# Fitting an antibody to a loop and helix on a UPF0102 protein

The target is FTW19_04170, a UPF0102 family protein from Acidobacteriota. Its binding site pairs a loop with an arginine-rich helical surface.

Target sequence: MPGLQQHTLLWLEQLASMLGRRPSQPKHLRVGERGEDAAFWHLRRHGYTVVARRWRWAGVPGGDVDIIAWHGPTLCFIEVKTRSKRDLVPAEFAVDDPKQRMLRRLASAYVRHFPDKVRDSIVIRFDVVSVYLNETACELMEGAF

The binder is an antibody Fv with a heavy chain (HC) and a light chain (LC).

Starting design: VH: EVQLVESGGGLIQPGGSLRLSCAASGLTFDKYYLSWVRQAPGKGLEWVSVILDDGSIHYADSVKGRFTISRDNSKNTLYLQMNSLRAEDTAVYYCARWTYGSSSWGQGTLVTVSS VL: DIQMTQSPSSLSASVGDRVTITCQASQDILGFLNWYQQKPGKAPKLLIYDADALHTGVPSRFSGSGSGTDFTFTISSLQPEDIATYYCQQFADIPYTFGQGTRLEIK

A model of the two together, with the target as the first chain:
Amino acid sequence: MPGLQQHTLLWLEQLASMLGRRPSQPKHLRVGERGEDAAFWHLRRHGYTVVARRWRWAGVPGGDVDIIAWHGPTLCFIEVKTRSKRDLVPAEFAVDDPKQRMLRRLASAYVRHFPDKVRDSIVIRFDVVSVYLNETACELMEGAF
Amino acid sequence: EVQLVESGGGLIQPGGSLRLSCAASGLTFDKYYLSWVRQAPGKGLEWVSVILDDGSIHYADSVKGRFTISRDNSKNTLYLQMNSLRAEDTAVYYCARWTYGSSSWGQGTLVTVSS
Amino acid sequence: DIQMTQSPSSLSASVGDRVTITCQASQDILGFLNWYQQKPGKAPKLLIYDADALHTGVPSRFSGSGSGTDFTFTISSLQPEDIATYYCQQFADIPYTFGQGTRLEIK
């Protein structure tokens, strides 16, 4: 439902689209970049509002969050995994412990930008999207870790 | 194994210049922060400069305008050009490659600034 | 700039003692803090990253805790090989400042 969070969400979405644009036309796109585009469109079709892509923070060298999006009142930090074949479902969504810790730290840094009174009320979730390029298919695990 | 080797240190008079090099083997510089950290004799560690993974460059206030950090990807080498050296720049200079959860350090090269 | 104040500047302890070193940031750094060990004549070595995460291959007697501005590094049972100087470093914001160090000696 529309509300105060929705207005804040729209403003953040405008900022994120400026930051999330692809600045170059490389001679070829990496498989991961095609997977991220597919995940982006899948999430939009399923009611997510994407506010950032490949979000980085200077305090976490070498790390980024593939997609940050609102799903209703929940702020989702989304890891995209690109594959050519399907595996057993748990393996398809697995994120190892070092990566989980890094993503949780990045989420904390992102949330820091919200007003103090709002921060504790923001519900955070970590999701995984598996993208199967040969099948043109995406599968989402909400709350994967 | 990741190895970083510094060179170019030595004795120089105040006002002089030196260029330090840090050669890397067994690694790439992609997606890593590359930094210089110094340690004066008997003192603690002091951050000097960094090149971030997006190529942006930053310096400690104490060296800004005098030191220049750079990299040569074809030689896999990090540099520190030090100009207008002062006695307080006397230190062992370490190069470091840093990512989240990991850091690699060289053994250091001594710079002594004395008349 | 974020200043890092480390305490104590030196300490002596016996083998088997619990050792505690503190580090205080001048502003909120969440948990963006590393702990390093430096032996004489050697480069620093990462022990704890992200305030409380043990780096690969580091003995479990080393631990870290804290968030915000107050951080603690602990050696649960001091060993002879732990003689070194210990540093905290924040990586929340540039410049990536270090604490002044804590020299640890065995009695």

Binder residues carry HC or LC, target residues have no prefix, and numbering is sequential along each chain. The site's loop runs from R56 to G62, and its helical part from R101 to R112. Each round mutates the best design so far, called the parent. All structures and outcomes here are computed predictions, not experimental measurements.

## The light chain against the helix

Round 1 tries HC T99F + LC F32Y, which seems to disfavor complex formation relative to the parent, as modelled. In the parent, HC T99 hydrogen-bonds to the backbone of P61, while LC F32 nestles between loop and helix against W57, G59, V60, R105 and A109. That space may lack room for a hydroxyl, but the variant cannot be placed reliably, and either mutation could be responsible.

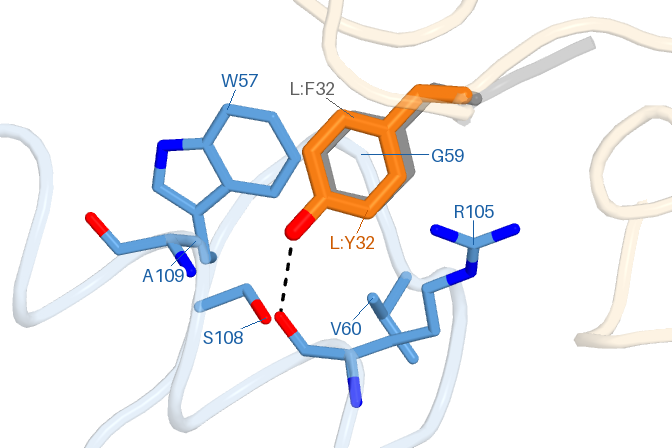
LC F32Y beside W57, V60, R105 and A109, with the old side chain gray, the new one orange and target residues blue. Dashes in these pictures mark polar contacts in a single prediction; a bond that most other predictions lack is treated as absent in the text.

In round 2, LC Y49N + LC D52Y appears to compromise predicted binding. The framework residue LC Y49 only grazes R101, whereas LC D52 in CDR-L2 forms a salt bridge with it. The variant's binding geometry is uncertain, but tyrosine cannot supply aspartate's charge, which is a plausible cost.

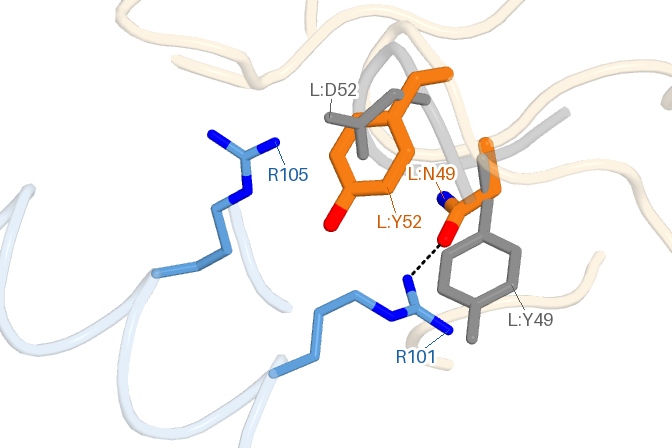
LC D52Y and LC Y49N, shown with R101 and R105.

Round 3 makes LC A92D, and the predicted hold on the target is far firmer than the parent's. The CDR-L3 alanine hardly reaches W57 and G59. Aspartate forms a salt bridge with R112 and hydrogen-bonds to W57 through both side chain and backbone. Tying loop and helix together apparently outweighs the lost packing of LC F91 against G59. This variant becomes the parent.

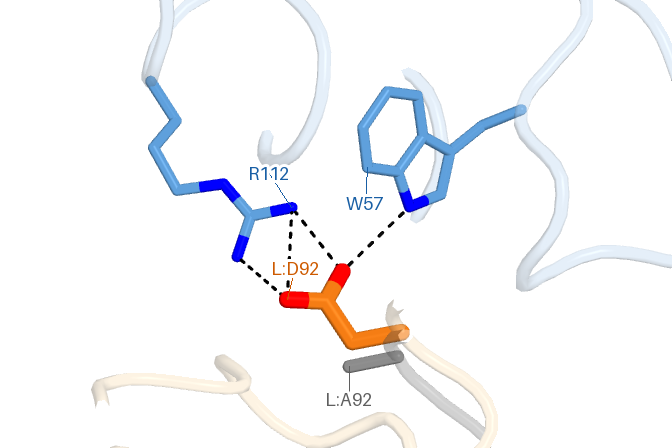
LC A92D with W57 and R112.

For round 4, LC L30F + LC Y49I, the predicted binding outlook is strongly negative. LC L30 in CDR-L1 lies against S108, A109 and R112, but phenylalanine keeps only R112. LC I49 stays at the fringe of R101, like the tyrosine. Although LC D50 gains packing against R105, LC F32 loses G59 and V60, and LC D92 loses its side-chain hydrogen bond to W57. The larger ring may be unsettling its neighbors.

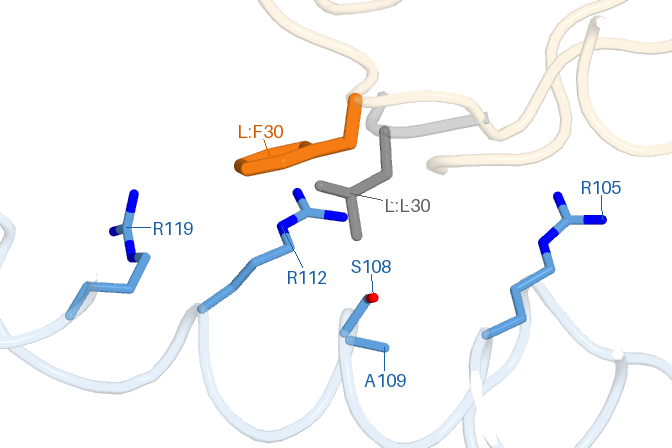
LC L30F with target residues including S108, A109 and R112.

## Aromatics along the loop and the light-chain rim

In round 5, the HC Y33W variant is computed to bind less favorably than the parent. This CDR-H1 tyrosine rests against A58 and P61 and hydrogen-bonds to the A58 backbone. Tryptophan keeps the packing but loses the bond, and renewed contact between LC F91 and G59 does not compensate. The tyrosine hydroxyl therefore seems to matter.

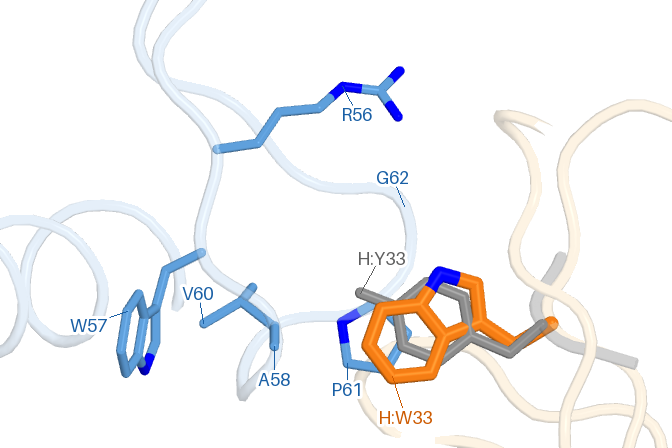
HC Y33W beside the loop, including A58 and P61.

Round 6 brings HC Y100F + LC G31E, which seems to leave modelled complex formation about the same. In CDR-H3, phenylalanine preserves tyrosine's contacts with V60 and M102 and its backbone hydrogen bond with P61, and also reaches R101. LC G31 scarcely meets R105, while glutamate lies against it and forms a salt bridge. Meanwhile, LC D50 loses its backbone hydrogen bond to R101. Gains and losses may cancel, and the parent stays.

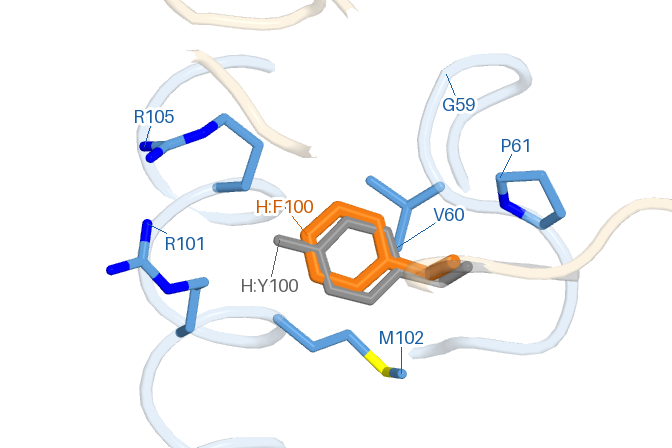
HC Y100F with V60, P61, R101 and M102.

In round 7, HC Y100F + LC D93E appears to boost predicted binding. Phenylalanine again keeps the tyrosine's contacts, this time adding both R101 and R105, whose long side chains offer surface for a ring to lie on. HC W98 now meets P61 and LC F91 meets G59, though LC D50 again loses its backbone bond. Neither acid at LC 93 makes a lasting target contact, so its role is unclear, and the credit belongs to the pair. Both mutations carry forward.

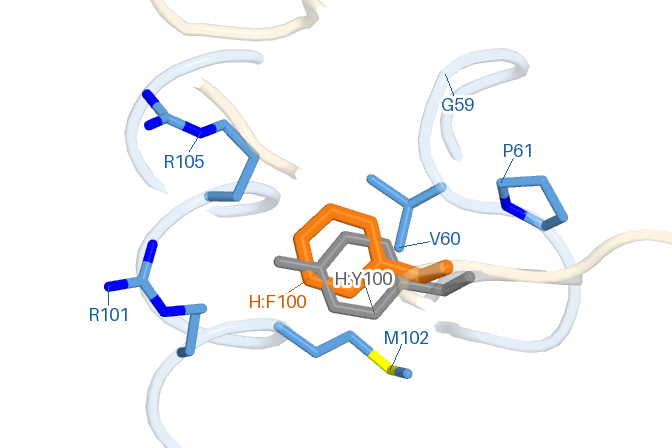
HC Y100F among V60, P61, R101, M102 and R105.

Round 8 tests LC G31Y + LC E93W, and the computed hold is far looser than the parent's. Two positions with little or no contact gain some: LC Y31 lies against R105, and LC W93 against W57. LC D50 also engages R101 and R105 more, while HC W98 leaves P61. These contacts do not explain so large a drop, though removing an acid near a basic surface may contribute.

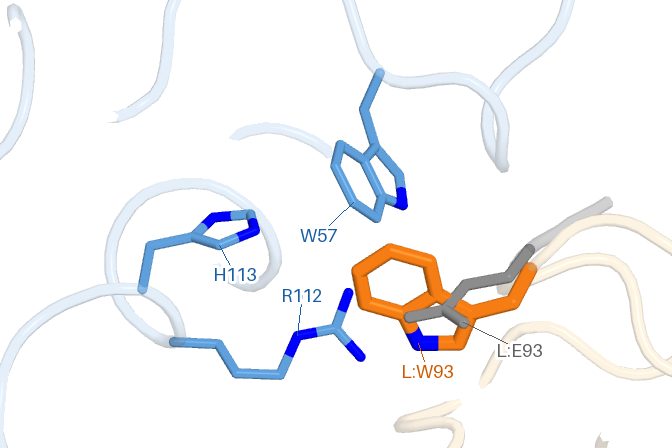
LC E93W with W57, R112 and H113.

## Around P61, R101 and R105

Round 9, HC W98L + LC D52W, has a strongly negative predicted outlook for binding. It replaces the ring that rests against P61 and an acid that pairs with R101. No trustworthy placement emerges, so the new contacts are unknown. As in round 2, losing the LC D52 charge is a suspect, but again a second mutation clouds the picture.

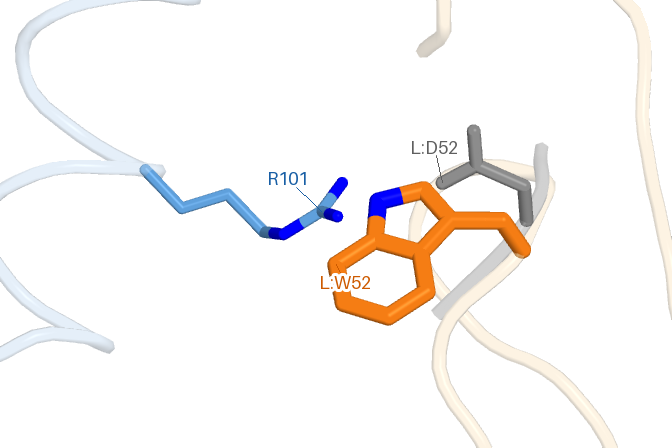
LC D52W near R101, with the variant overlaid on the parent's pose.

In round 10, the HC T99K + LC F91Y variant is predicted to bind less favorably than the parent. Lysine trades threonine's hydrogen bond to the P61 backbone for simple packing, and HC D53 loses its bond to the G62 backbone. Either ring at LC 91 touches G59. Poorer hydrogen bonding to the loop may be the cost, as may extra positive charge near an arginine-rich site.

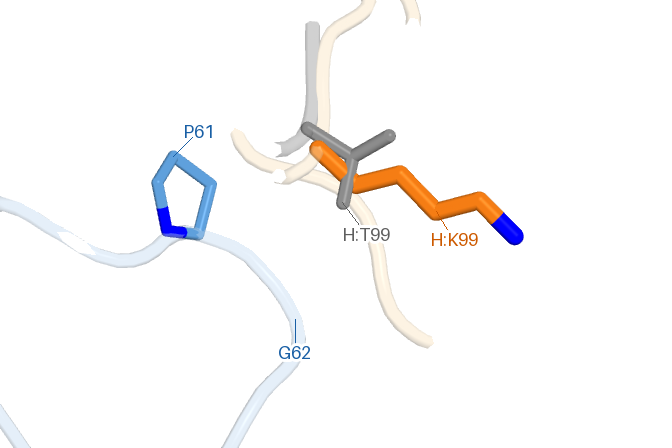
HC T99K beside P61 and G62.

Round 11 introduces LC G31D + LC A53L, which is predicted to strongly disfavor complex formation. Aspartate turns glycine's glancing contact with R105 into a salt bridge, leucine sits against R101 as alanine does, and LC D50 adds packing against R105. However, HC W98 and HC T99 both lose their contacts with P61. The changes at the helix may shift the heavy chain's seating on the loop.

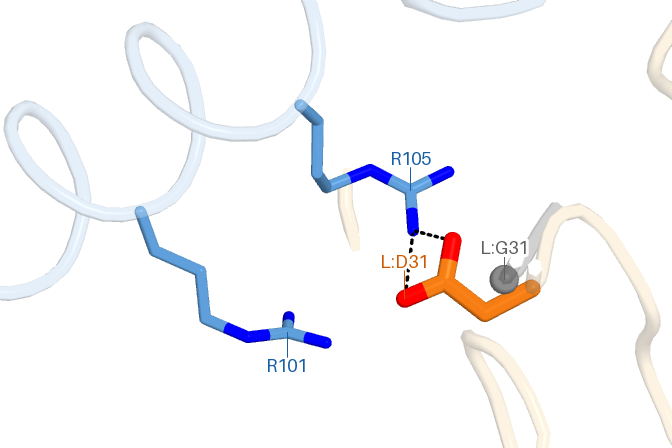
LC G31D with R101 and R105.

In round 12, HC F100D + LC A53Q appears to compromise modelled binding severely. Aspartate gains a salt bridge with R105 but gives up the ring's packing against V60, R101, M102 and R105. The hydrogen bonds from HC 99 and HC 100 to P61 also disappear. Since LC Q53 keeps alanine's contact with R101, the missing ring is the likelier cause.

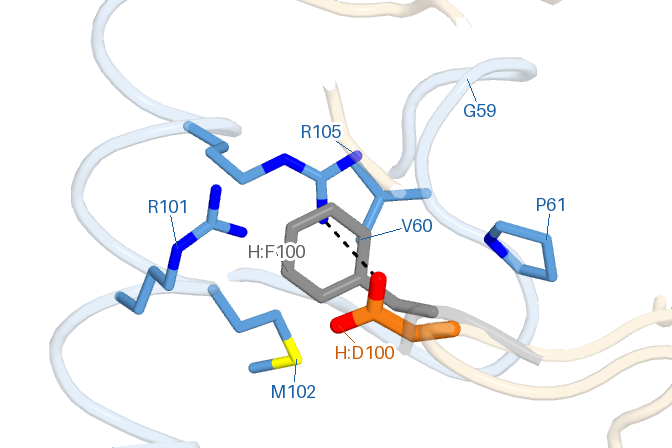
HC F100D with V60, P61, R101, M102 and R105.

Round 13 makes LC D50W + LC Y96L, and the expected hold is much looser than the parent's. LC D50 forms salt bridges with both R101 and R105, and LC Y96 hydrogen-bonds to the A58 backbone. The variant has no dependable bound structure, but neither new side chain has the chemistry to replace those interactions.

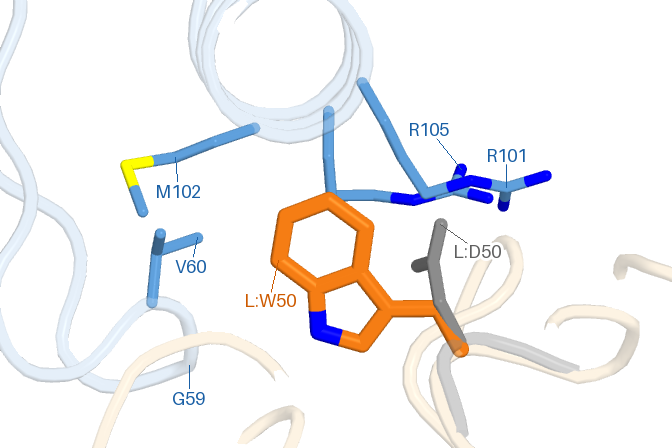
LC D50W near R101 and R105, with the variant overlaid on the parent's pose.

## The edges of CDR-H1 and CDR-L3

For round 14, HC F29S + LC I94P, the predicted binding outlook is positive. Neither original residue touches the target consistently, nor does the serine, and the proline only brushes A58. The gains appear nearby: HC K31 meets G62, LC F91 reaches P61, and LC D92 forms a backbone-to-backbone hydrogen bond with G59. The mutations may reshape their own CDRs, with proline restricting the backbone. HC W98 and HC T99 lose their P61 contacts, so those losses alone probably do not explain earlier setbacks. Both mutations are kept.

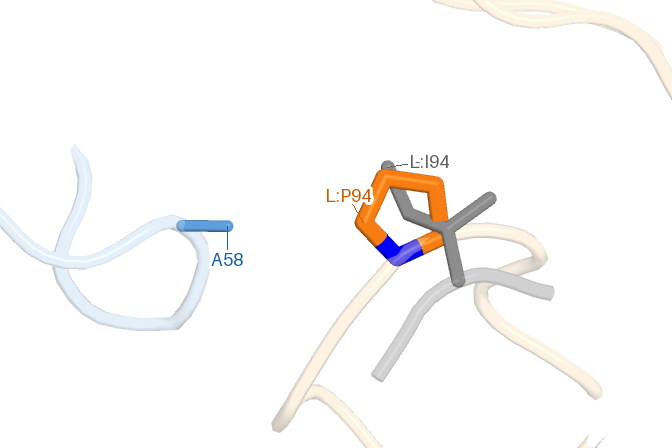
LC I94P beside A58.

## The whole interface

The best design carries HC F29S + HC Y100F + LC A92D + LC D93E + LC I94P. It is predicted to bind far better than the start, with a confidently modelled interface.

Final design: VH: EVQLVESGGGLIQPGGSLRLSCAASGLTSDKYYLSWVRQAPGKGLEWVSVILDDGSIHYADSVKGRFTISRDNSKNTLYLQMNSLRAEDTAVYYCARWTFGSSSWGQGTLVTVSS VL: DIQMTQSPSSLSASVGDRVTITCQASQDILGFLNWYQQKPGKAPKLLIYDADALHTGVPSRFSGSGSGTDFTFTISSLQPEDIATYYCQQFDEPPYTFGQGTRLEIK

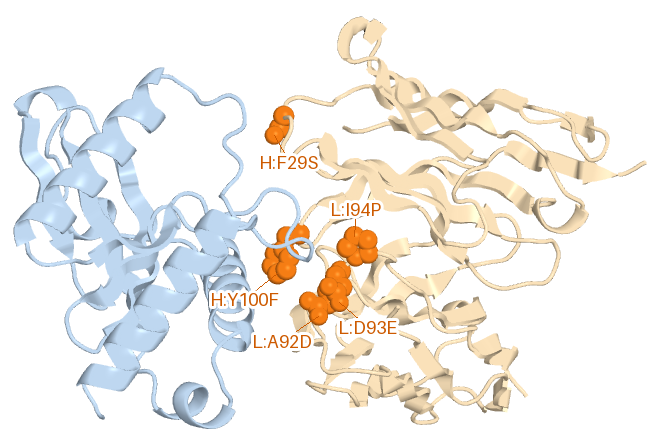
The final complex, with the target pale blue, the binder pale orange and side chains that differ from the start as orange spheres.

The predictions favor well-placed acids facing the target's arginines. LC D92 has the clearest support, linking R112 to W57. LC D50 and LC D52 pair with R101, LC D50 also with R105, and HC D53 with R56. A new salt bridge is not enough by itself, since no variant adding one to R105 from LC 31 or HC 100 improves on its parent.

Between loop and helix, the favored design has phenylalanines at LC 32 and HC 100, with leucine at LC 30 lying along the helix. The loop's exposed backbone suits hydrogen-bonding partners, notably HC Y33 and LC Y96 at A58. Serine at HC 29 and proline at LC 94, taken together, seem to help their neighbors fit.

The predictions argue against tryptophan at HC 33. With less certainty, because the mutations come in pairs, they also argue against replacing the CDR-L2 acids with aromatics, giving up the ring at HC 100, enlarging HC T99, or adding bulky rings at LC 30, LC 31 and LC 93.